# Nanobody design against an AsnC family regulator

The binder covers one face of a helix, the loop after it and the adjoining strand of an AsnC family transcriptional regulator from Rhodobacterales. This surface mixes charged side chains with small aliphatic and aromatic ones. Every structure here is modelled, and every statement about binding rests on computation rather than experiment.

Target sequence: MRCVFVNIRCKPGTSYKVAEDIALREFHSELYSTSGPFDLLLKLYISDKDDVGKFINENLLQIPNIERTETTLTFKAF

Starting nanobody (VHH) sequence: QVQLVETGGGSVQAGDSLTLSCAASERLSSFRVLGWYRQVPGKEREPVAALAIYSESTNYADSVEGRFTISRDNAKNTMYLRMSSLKPEDTAVYYCAAMRFPFGSLREKYWGQGTQVTVSS

Co-folded model of the target and the binder:
């Protein structure tokens, strides 16, 4: 399993609605509200055999009110 | 202290319908996600149905989609799982769950005690 972080920018006023839709689908391990250029930070684990981009498209980008995402792959936990 | 109490479980035959109820000790609007899970002995609990309070979206496991419906009655502080076209494979202990916030770990949920559903062929 590979740990992946996704920053999520939501349409104004919709971040809690988006957070509920993410929690509803239960594909993540942790979810946070953040300050700065993004509204949410999503932590999830993806199988090493799976396509990260495909997973995000099929599970995350189907959720309404997401404007953009920025995915950070990880290599090693210390 | 949040309490969730399931009722309505029992034994039925394949093809029958059954509705489970989950009464909450506080208003359902104090939660953000409501859900039903089930567990077969020796396996982990699996999600069955979920309802997001703010967005009003629902999500169902593939194995129950089209047969089960999650709903709620805010006046009674109760959520429901209407199960139709039941199969022996639906035999399990059913748990209701509620998440107060969609943030943090997904394991931070309030749980009911469970109610047994048994479906005979």

Numbering runs sequentially along each chain, with no antibody scheme. Target residues are marked as such, and all others belong to the binder.

At the start, CDR2 lies along the helix at target K17, E20, D21 and L24. R32 in CDR1 forms a salt bridge with target E20, framework Y37 hydrogen bonds to target E26, and CDR3 reaches the strand around target L31. Each trial is compared with the template, the best design up to that point.

## Trial 1: A52E, S105V

A52E in CDR2 and S105V in CDR3 are together expected to hurt. In the template, A52 packs against target E20 and L24, while S105 has no stable contact. The variant cannot be placed reliably, but a larger, acidic side chain beside target E20 plausibly brings crowding and repulsion.

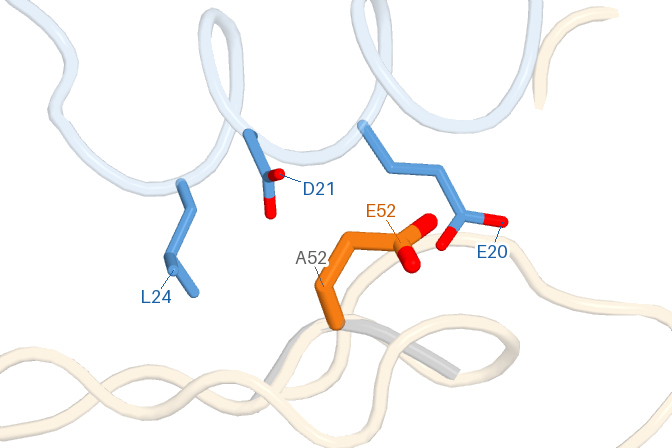
A52E is overlaid on the template's pose near target E20, D21 and L24, with the old side chain gray, the new one orange and target residues blue. Dashes in these pictures mark polar contacts in a single prediction; the text follows the consensus of the predictions, so the two can differ.

## Trial 2: L51V, Y54W, S55R

The CDR2 substitutions L51V, Y54W and S55R make a poorer predicted binder. L51 only grazes target L24, but Y54 and S55 both lie against target K17 and form backbone hydrogen bonds to target E20, and S55 also bonds to target D21. No dependable pose emerges. Arginine may fit badly in the serine's place, next to a lysine.

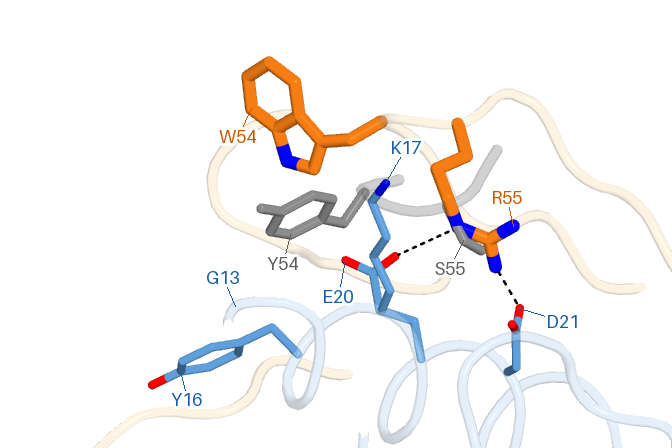
S55R and Y54W are shown with target G13, Y16, K17, E20 and D21.

## Trial 3: R32Y, Y54K, M99W, P102H

Combining R32Y, Y54K, M99W and P102H is expected to hurt, and leaves the pose uncertain. Tyrosine cannot reproduce the salt bridge from R32 to target E20, and K54 would bring a positive charge near target K17. M99 and P102 in CDR3 only brush target A23. Any of the substitutions could be responsible.

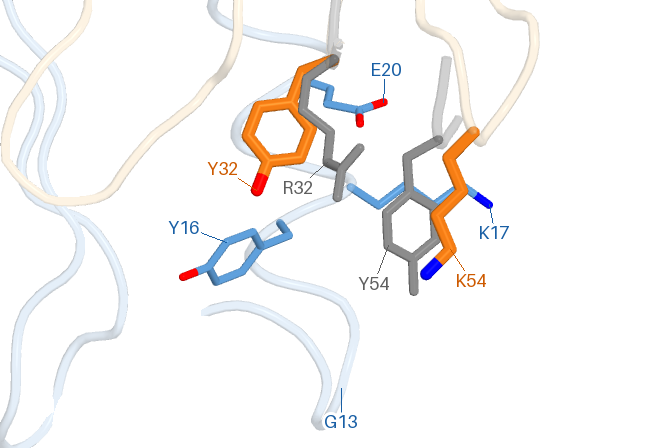
Y54K and R32Y are overlaid on the template's pose beside target G13, Y16, K17 and E20.

## Trial 4: A50Y, F103S, G104Y

With A50Y in CDR2 and F103S and G104Y in CDR3, the design is a poorer predicted binder. In the template, A50 rests on target L24, F103 packs among target Y16, A19, L31, Y32, S33 and L40, and G104 pairs backbone to backbone with target L31. The variant has no reliable placement. It loses an aromatic ring and adds others where small residues sit close to the target, which may disturb the fit.

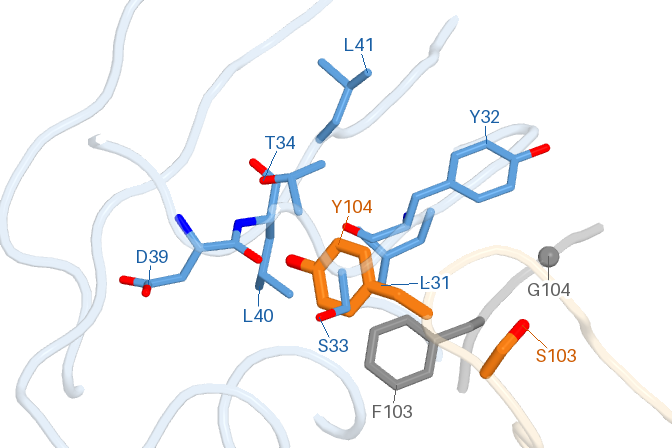
F103S and G104Y are overlaid on the template's pose near target L31, Y32, S33, T34, D39, L40 and L41.

## Trial 5: I53Y, P102I, F103E, L106G

I53Y in CDR2, with P102I, F103E and L106G in CDR3, is expected to help. Y53 grazes target E20 as isoleucine does, and none of the new CDR3 residues holds a stable contact, so the extensive packing of F103 is gone. The pose shifts, bringing F101 against target E20 and R107 against target A23. The gain may come from this rearrangement, since the substituted residues' own contacts do not explain it. All four substitutions enter the template.

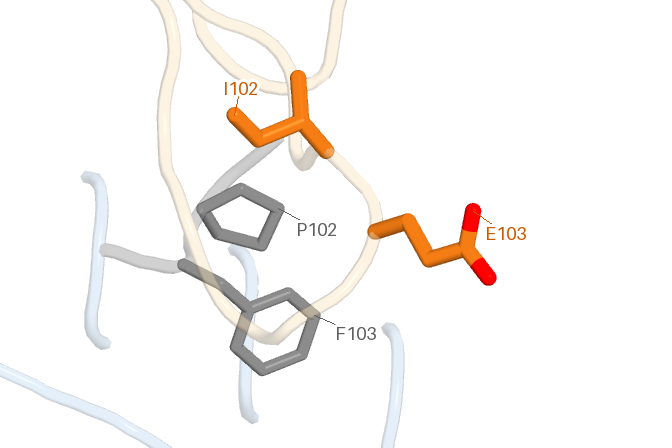
F103E and P102I are shown with the old binder overlaid on the new pose, and no target residue is near enough to draw.

## Trial 6: V33I, A52G, E56G, S57R

The set V33I, A52G, E56G and S57R gives a poorer predicted binder. In the template, V33 in CDR1 packs against target A23 and L24, A52 meets target E20, S57 hydrogen bonds to target D21, and E56 has no lasting contact. The variant's pose is unresolved. The glycines may loosen CDR2, and arginine may be too long to replace the serine's bond.

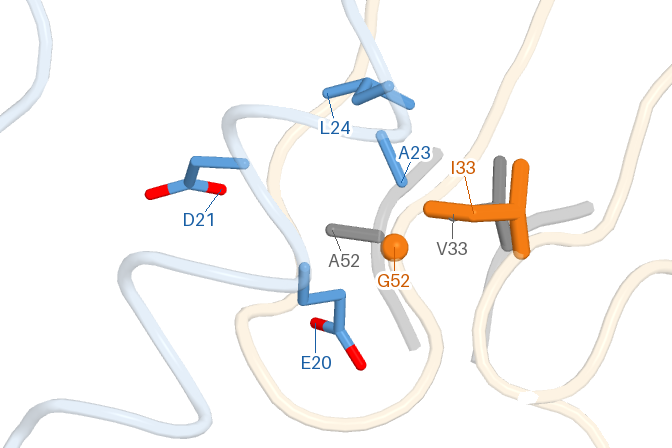
V33I and A52G are shown with target E20, D21, A23 and L24.

## Trial 7: L51W, S55G, F101L, S105G

Together, L51W, S55G, F101L and S105G are expected to hurt considerably, and no trustworthy pose results. Glycine at 55 lacks the hydroxyl that can bond to target D21, and leucine at 101 removes the ring lying on target A19 and E20. In the template, S105 touches target Y32 and L51 skims target L24. The separate effects cannot be told apart.

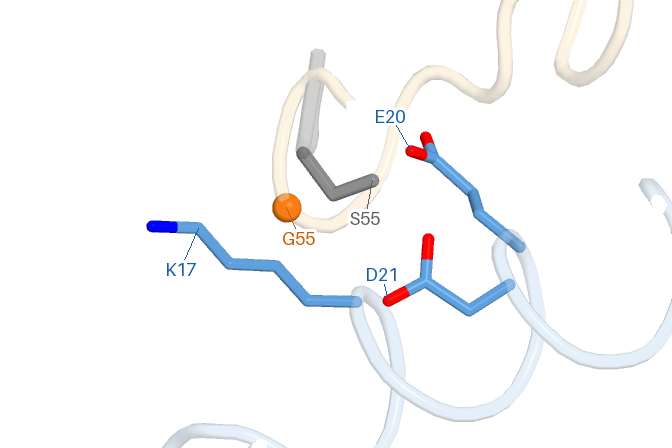
S55G is overlaid on the template's pose next to target K17, E20 and D21.

## Trial 8: V33F, S105G

V33F paired with S105G yields a much poorer predicted binder. The template has V33 against target A23 and L24, and S105 against target Y32. The variant cannot be positioned with confidence, but a phenyl ring may well be too large for the valine's space on the helix.

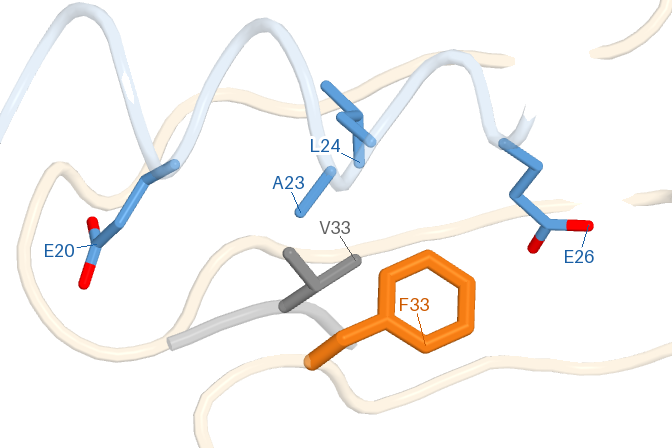
V33F is shown with target E20, A23, L24 and E26.

## Trial 9: S55G, S57N, N59H, F101W

S55G, S57N, N59H and F101W are expected to hurt as a group. They replace both serines that bond to target D21, and enlarge the residues resting on target L24 (N59) and on target A19 and E20 (F101). With no firm pose, losing the short hydroxyl side chains is only a plausible cause.

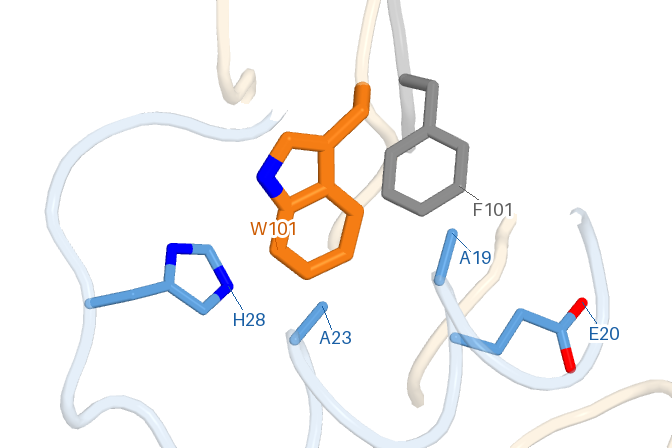
F101W is overlaid on the template's pose near target A19, E20, A23 and H28.

## Trial 10: Y54L, S105G

Y54L and S105G produce a better predicted binder. L54 keeps the tyrosine's packing and backbone hydrogen bond with target E20. Position 105 trades packing on target Y32 for a backbone-to-backbone bond with target L31. Further backbone bonds appear from G104 to target Y32 and from Y53 to target E20, while F101 leaves target E20.

Glycine may let CDR3 lie closer to the strand, although S105G also occurs in the poorer variants of trials 7 and 8 and so guarantees nothing. Both substitutions are carried forward.

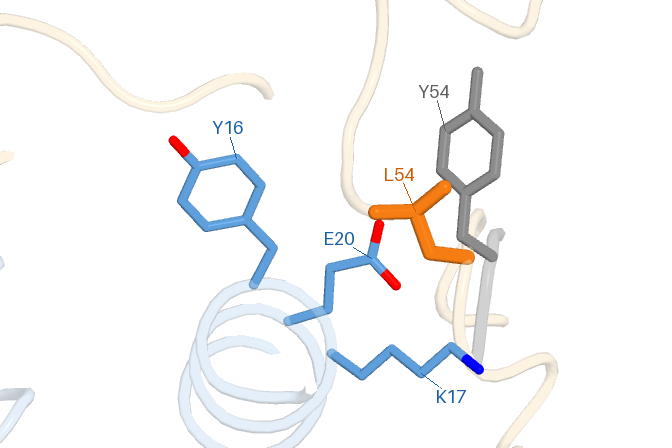
Y54L is shown with target Y16, K17 and E20.

## Trial 11: A52G, Y53I, L54Y, G105L

A52G, Y53I, L54Y and G105L are expected to hurt badly. Positions 53 and 54 keep their contacts with target E20, but G52 only skims target E20 and L24, where alanine packs. L105 lies against target Y32 instead of pairing with target L31, and G104 loses its bond to target Y32. This suggests that a side chain at 105 obstructs backbone pairing, though thinner packing at 52 may contribute.

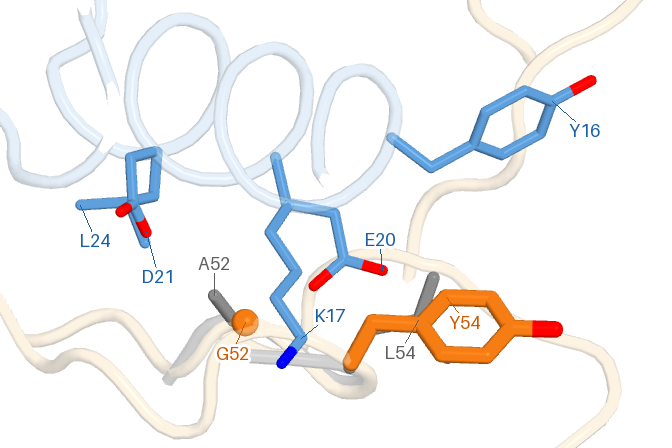
L54Y and A52G are shown with target Y16, K17, E20, D21 and L24.

## Trial 12: R32G, A52E, K109R

The variant with R32G, A52E and K109R is a far poorer predicted binder, with no convincing pose. It removes the arginine paired with target E20 and puts a glutamate beside that same acid, a likely electrostatic penalty. K109 in CDR3 only grazes target E26 in the template, and arginine preserves its charge.

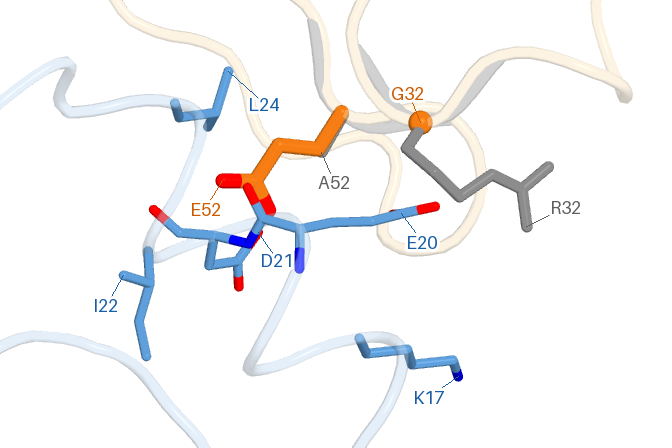
A52E and R32G are overlaid on the template's pose near target K17, E20, D21, I22 and L24.

## Trial 13: Y53R, S55T

Y53R with S55T is expected to hurt substantially. The CDR2 hydrogen bonds survive, and packing is added from T55 to target D21, L54 to target Y16 and F101 to target E20. However, G105 loses its pairing with target L31, and R107 loses both its packing on target A23 and a hydrogen bond to target S29. Extra contact on the helix apparently does not make up for a looser CDR3.

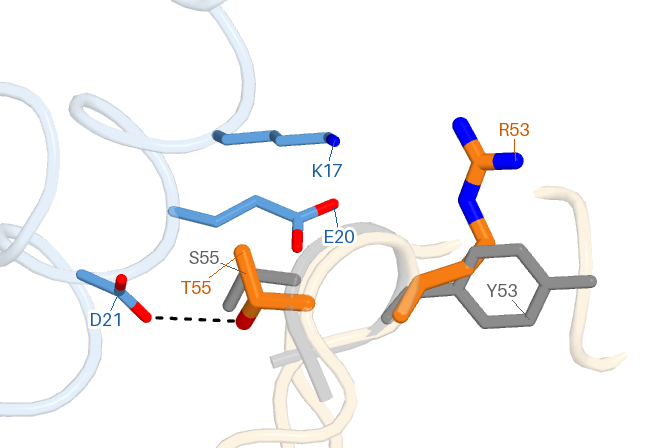
S55T and Y53R are shown with target K17, E20 and D21.

## Trial 14: L54Y, T58S, F101I

L54Y, T58S and F101I leave a much poorer predicted binder whose placement is uncertain. In the template, L54 sits on target E20, T58 brushes target L24, and F101 covers target A19 and A23. A branched isoleucine may cover these alanines less well than a flat ring. L54Y also recurs from trial 11, so the cause remains open.

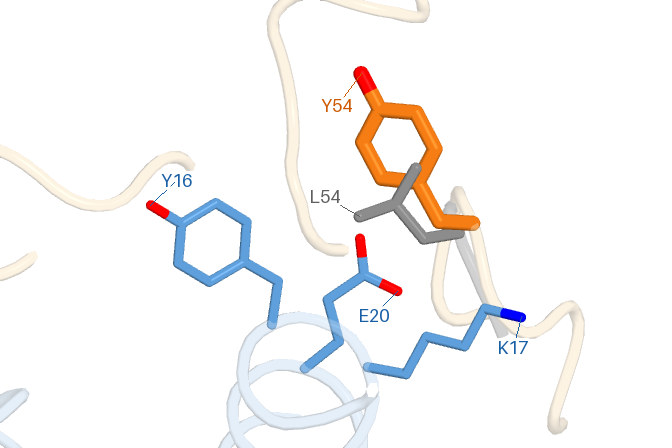
L54Y is overlaid on the template's pose beside target Y16, K17 and E20.

## Trial 15: V33I, T58L

V33I and T58L are expected to help. Valine packs only against target L24 in this template, whereas isoleucine also reaches target A23. L58, like threonine, just grazes target L24. One extra carbon at 33 plausibly fills the nonpolar patch better, although the effect is not isolated and V33I is also part of the poorer variant in trial 6. Both substitutions join the template.

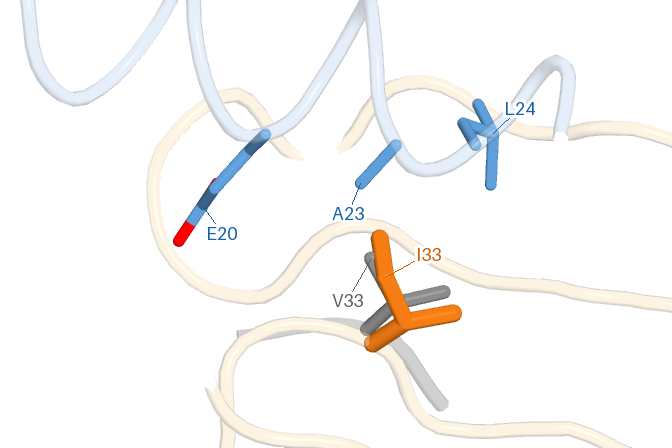
V33I is shown with target E20, A23 and L24.

## Trial 16: I33P, R107Y

Introducing I33P and R107Y gives a far poorer predicted binder. I33 lies against target A23 and L24 in the template, and R107 against target A23. The variant has no dependable pose. Proline may distort CDR1 and shorten its reach, while tyrosine removes a flexible, positive side chain near the acidic target E26.

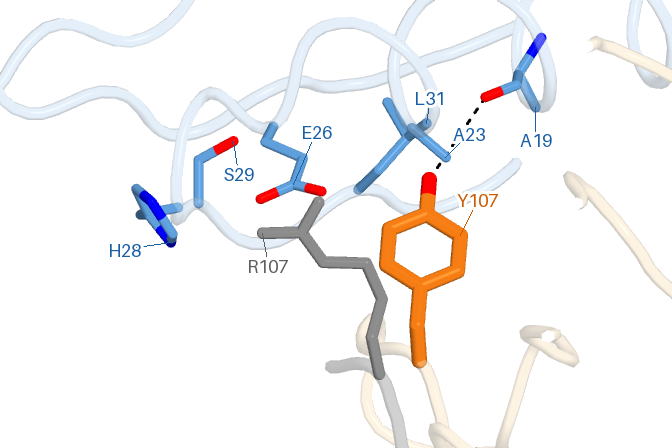
R107Y is shown with target A19, A23, E26, H28, S29 and L31.

## Trial 17: I102A, E103P, K109Y

The CDR3 substitutions I102A, E103P and K109Y make a better predicted binder. Position 102 still has no stable contact, P103 lightly touches target Y32, and Y109 only grazes target E26, giving up the salt bridge that K109 forms in this template. Elsewhere, F101 gains packing on target L31 and R107 on target E26. The benefit may be indirect, with proline steadying the loop. All three are kept.

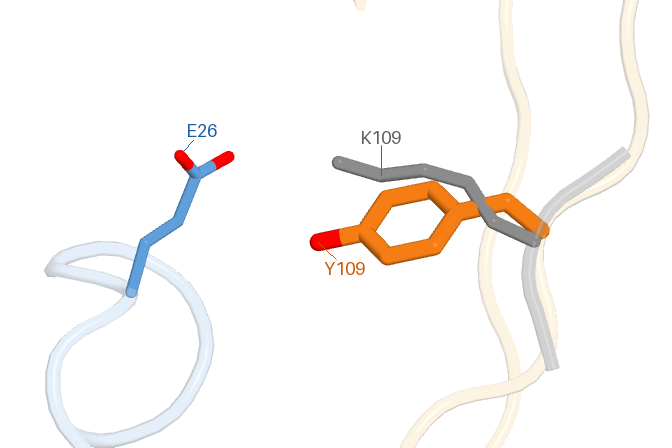
K109Y is shown with target E26.

## Trial 18: Y53E, Y109F

Y53E and Y109F are expected to hurt. E53 loses the backbone hydrogen bond to target E20, perhaps through repulsion between the acids, and F109 loses the tyrosine's faint contact with target E26. New packing of L54 on target K17 and a bond from R107 to the backbone of target A23 do not appear to compensate. The template stays unchanged.

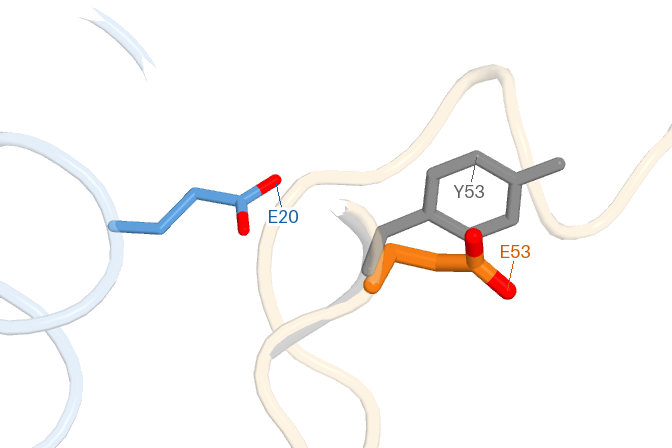
Y53E is shown with target E20.

## The final design

The design from trial 17 is the best overall. It is a far better predicted binder than the start, with moderate confidence in its modelled interface. Its net substitutions are V33I, I53Y, Y54L, T58L, P102A, F103P, S105G, L106G and K109Y.

Final sequence: QVQLVETGGGSVQAGDSLTLSCAASERLSSFRILGWYRQVPGKEREPVAALAYLSESLNYADSVEGRFTISRDNAKNTMYLRMSSLKPEDTAVYYCAAMRFAPGGGREYYWGQGTQVTVSS

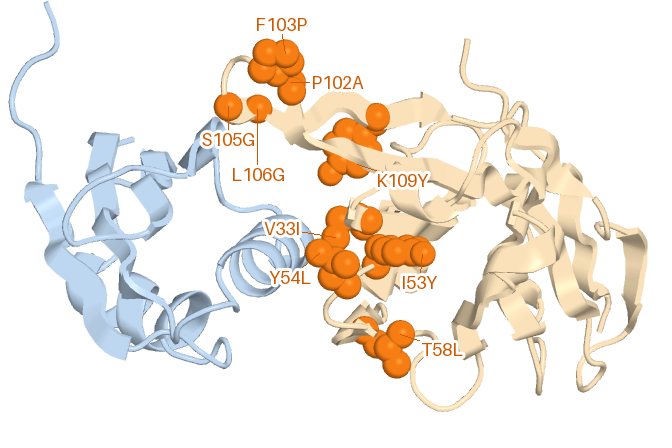
The final complex is shown with the target pale blue, the binder pale orange and side chains that differ from the start as orange spheres.

## What the predictions favor

Every trial combines substitutions, so these preferences are inferences.

On the helix, the predictions favor surrounding target E20 with a salt bridge from R32, a small alanine at 52 and backbone hydrogen bonds from positions 53 to 55. Short hydroxyl side chains at 55 and 57 suit target D21. Medium aliphatic residues suit the nearby packing, with I33 on target A23 and L24, and L54 on target Y16 and E20. N59 also rests on target L24.

Toward the loop and strand, they favor a phenyl ring at 101 over target A19, A23 and L31, and glycines at 104 and 105 whose backbones bond to target Y32 and L31. Y37 hydrogen bonds to target E26, and the long side chain of R107 lies along target E26 and H28. The starting F103 packing and the K109 salt bridge can both be given up.

The predictions argue against acids at 52 or 53, removing R32, an aromatic residue or proline at 33, replacing the serines at 55 and 57, and changes that pull the CDR3 backbone away from the target strand.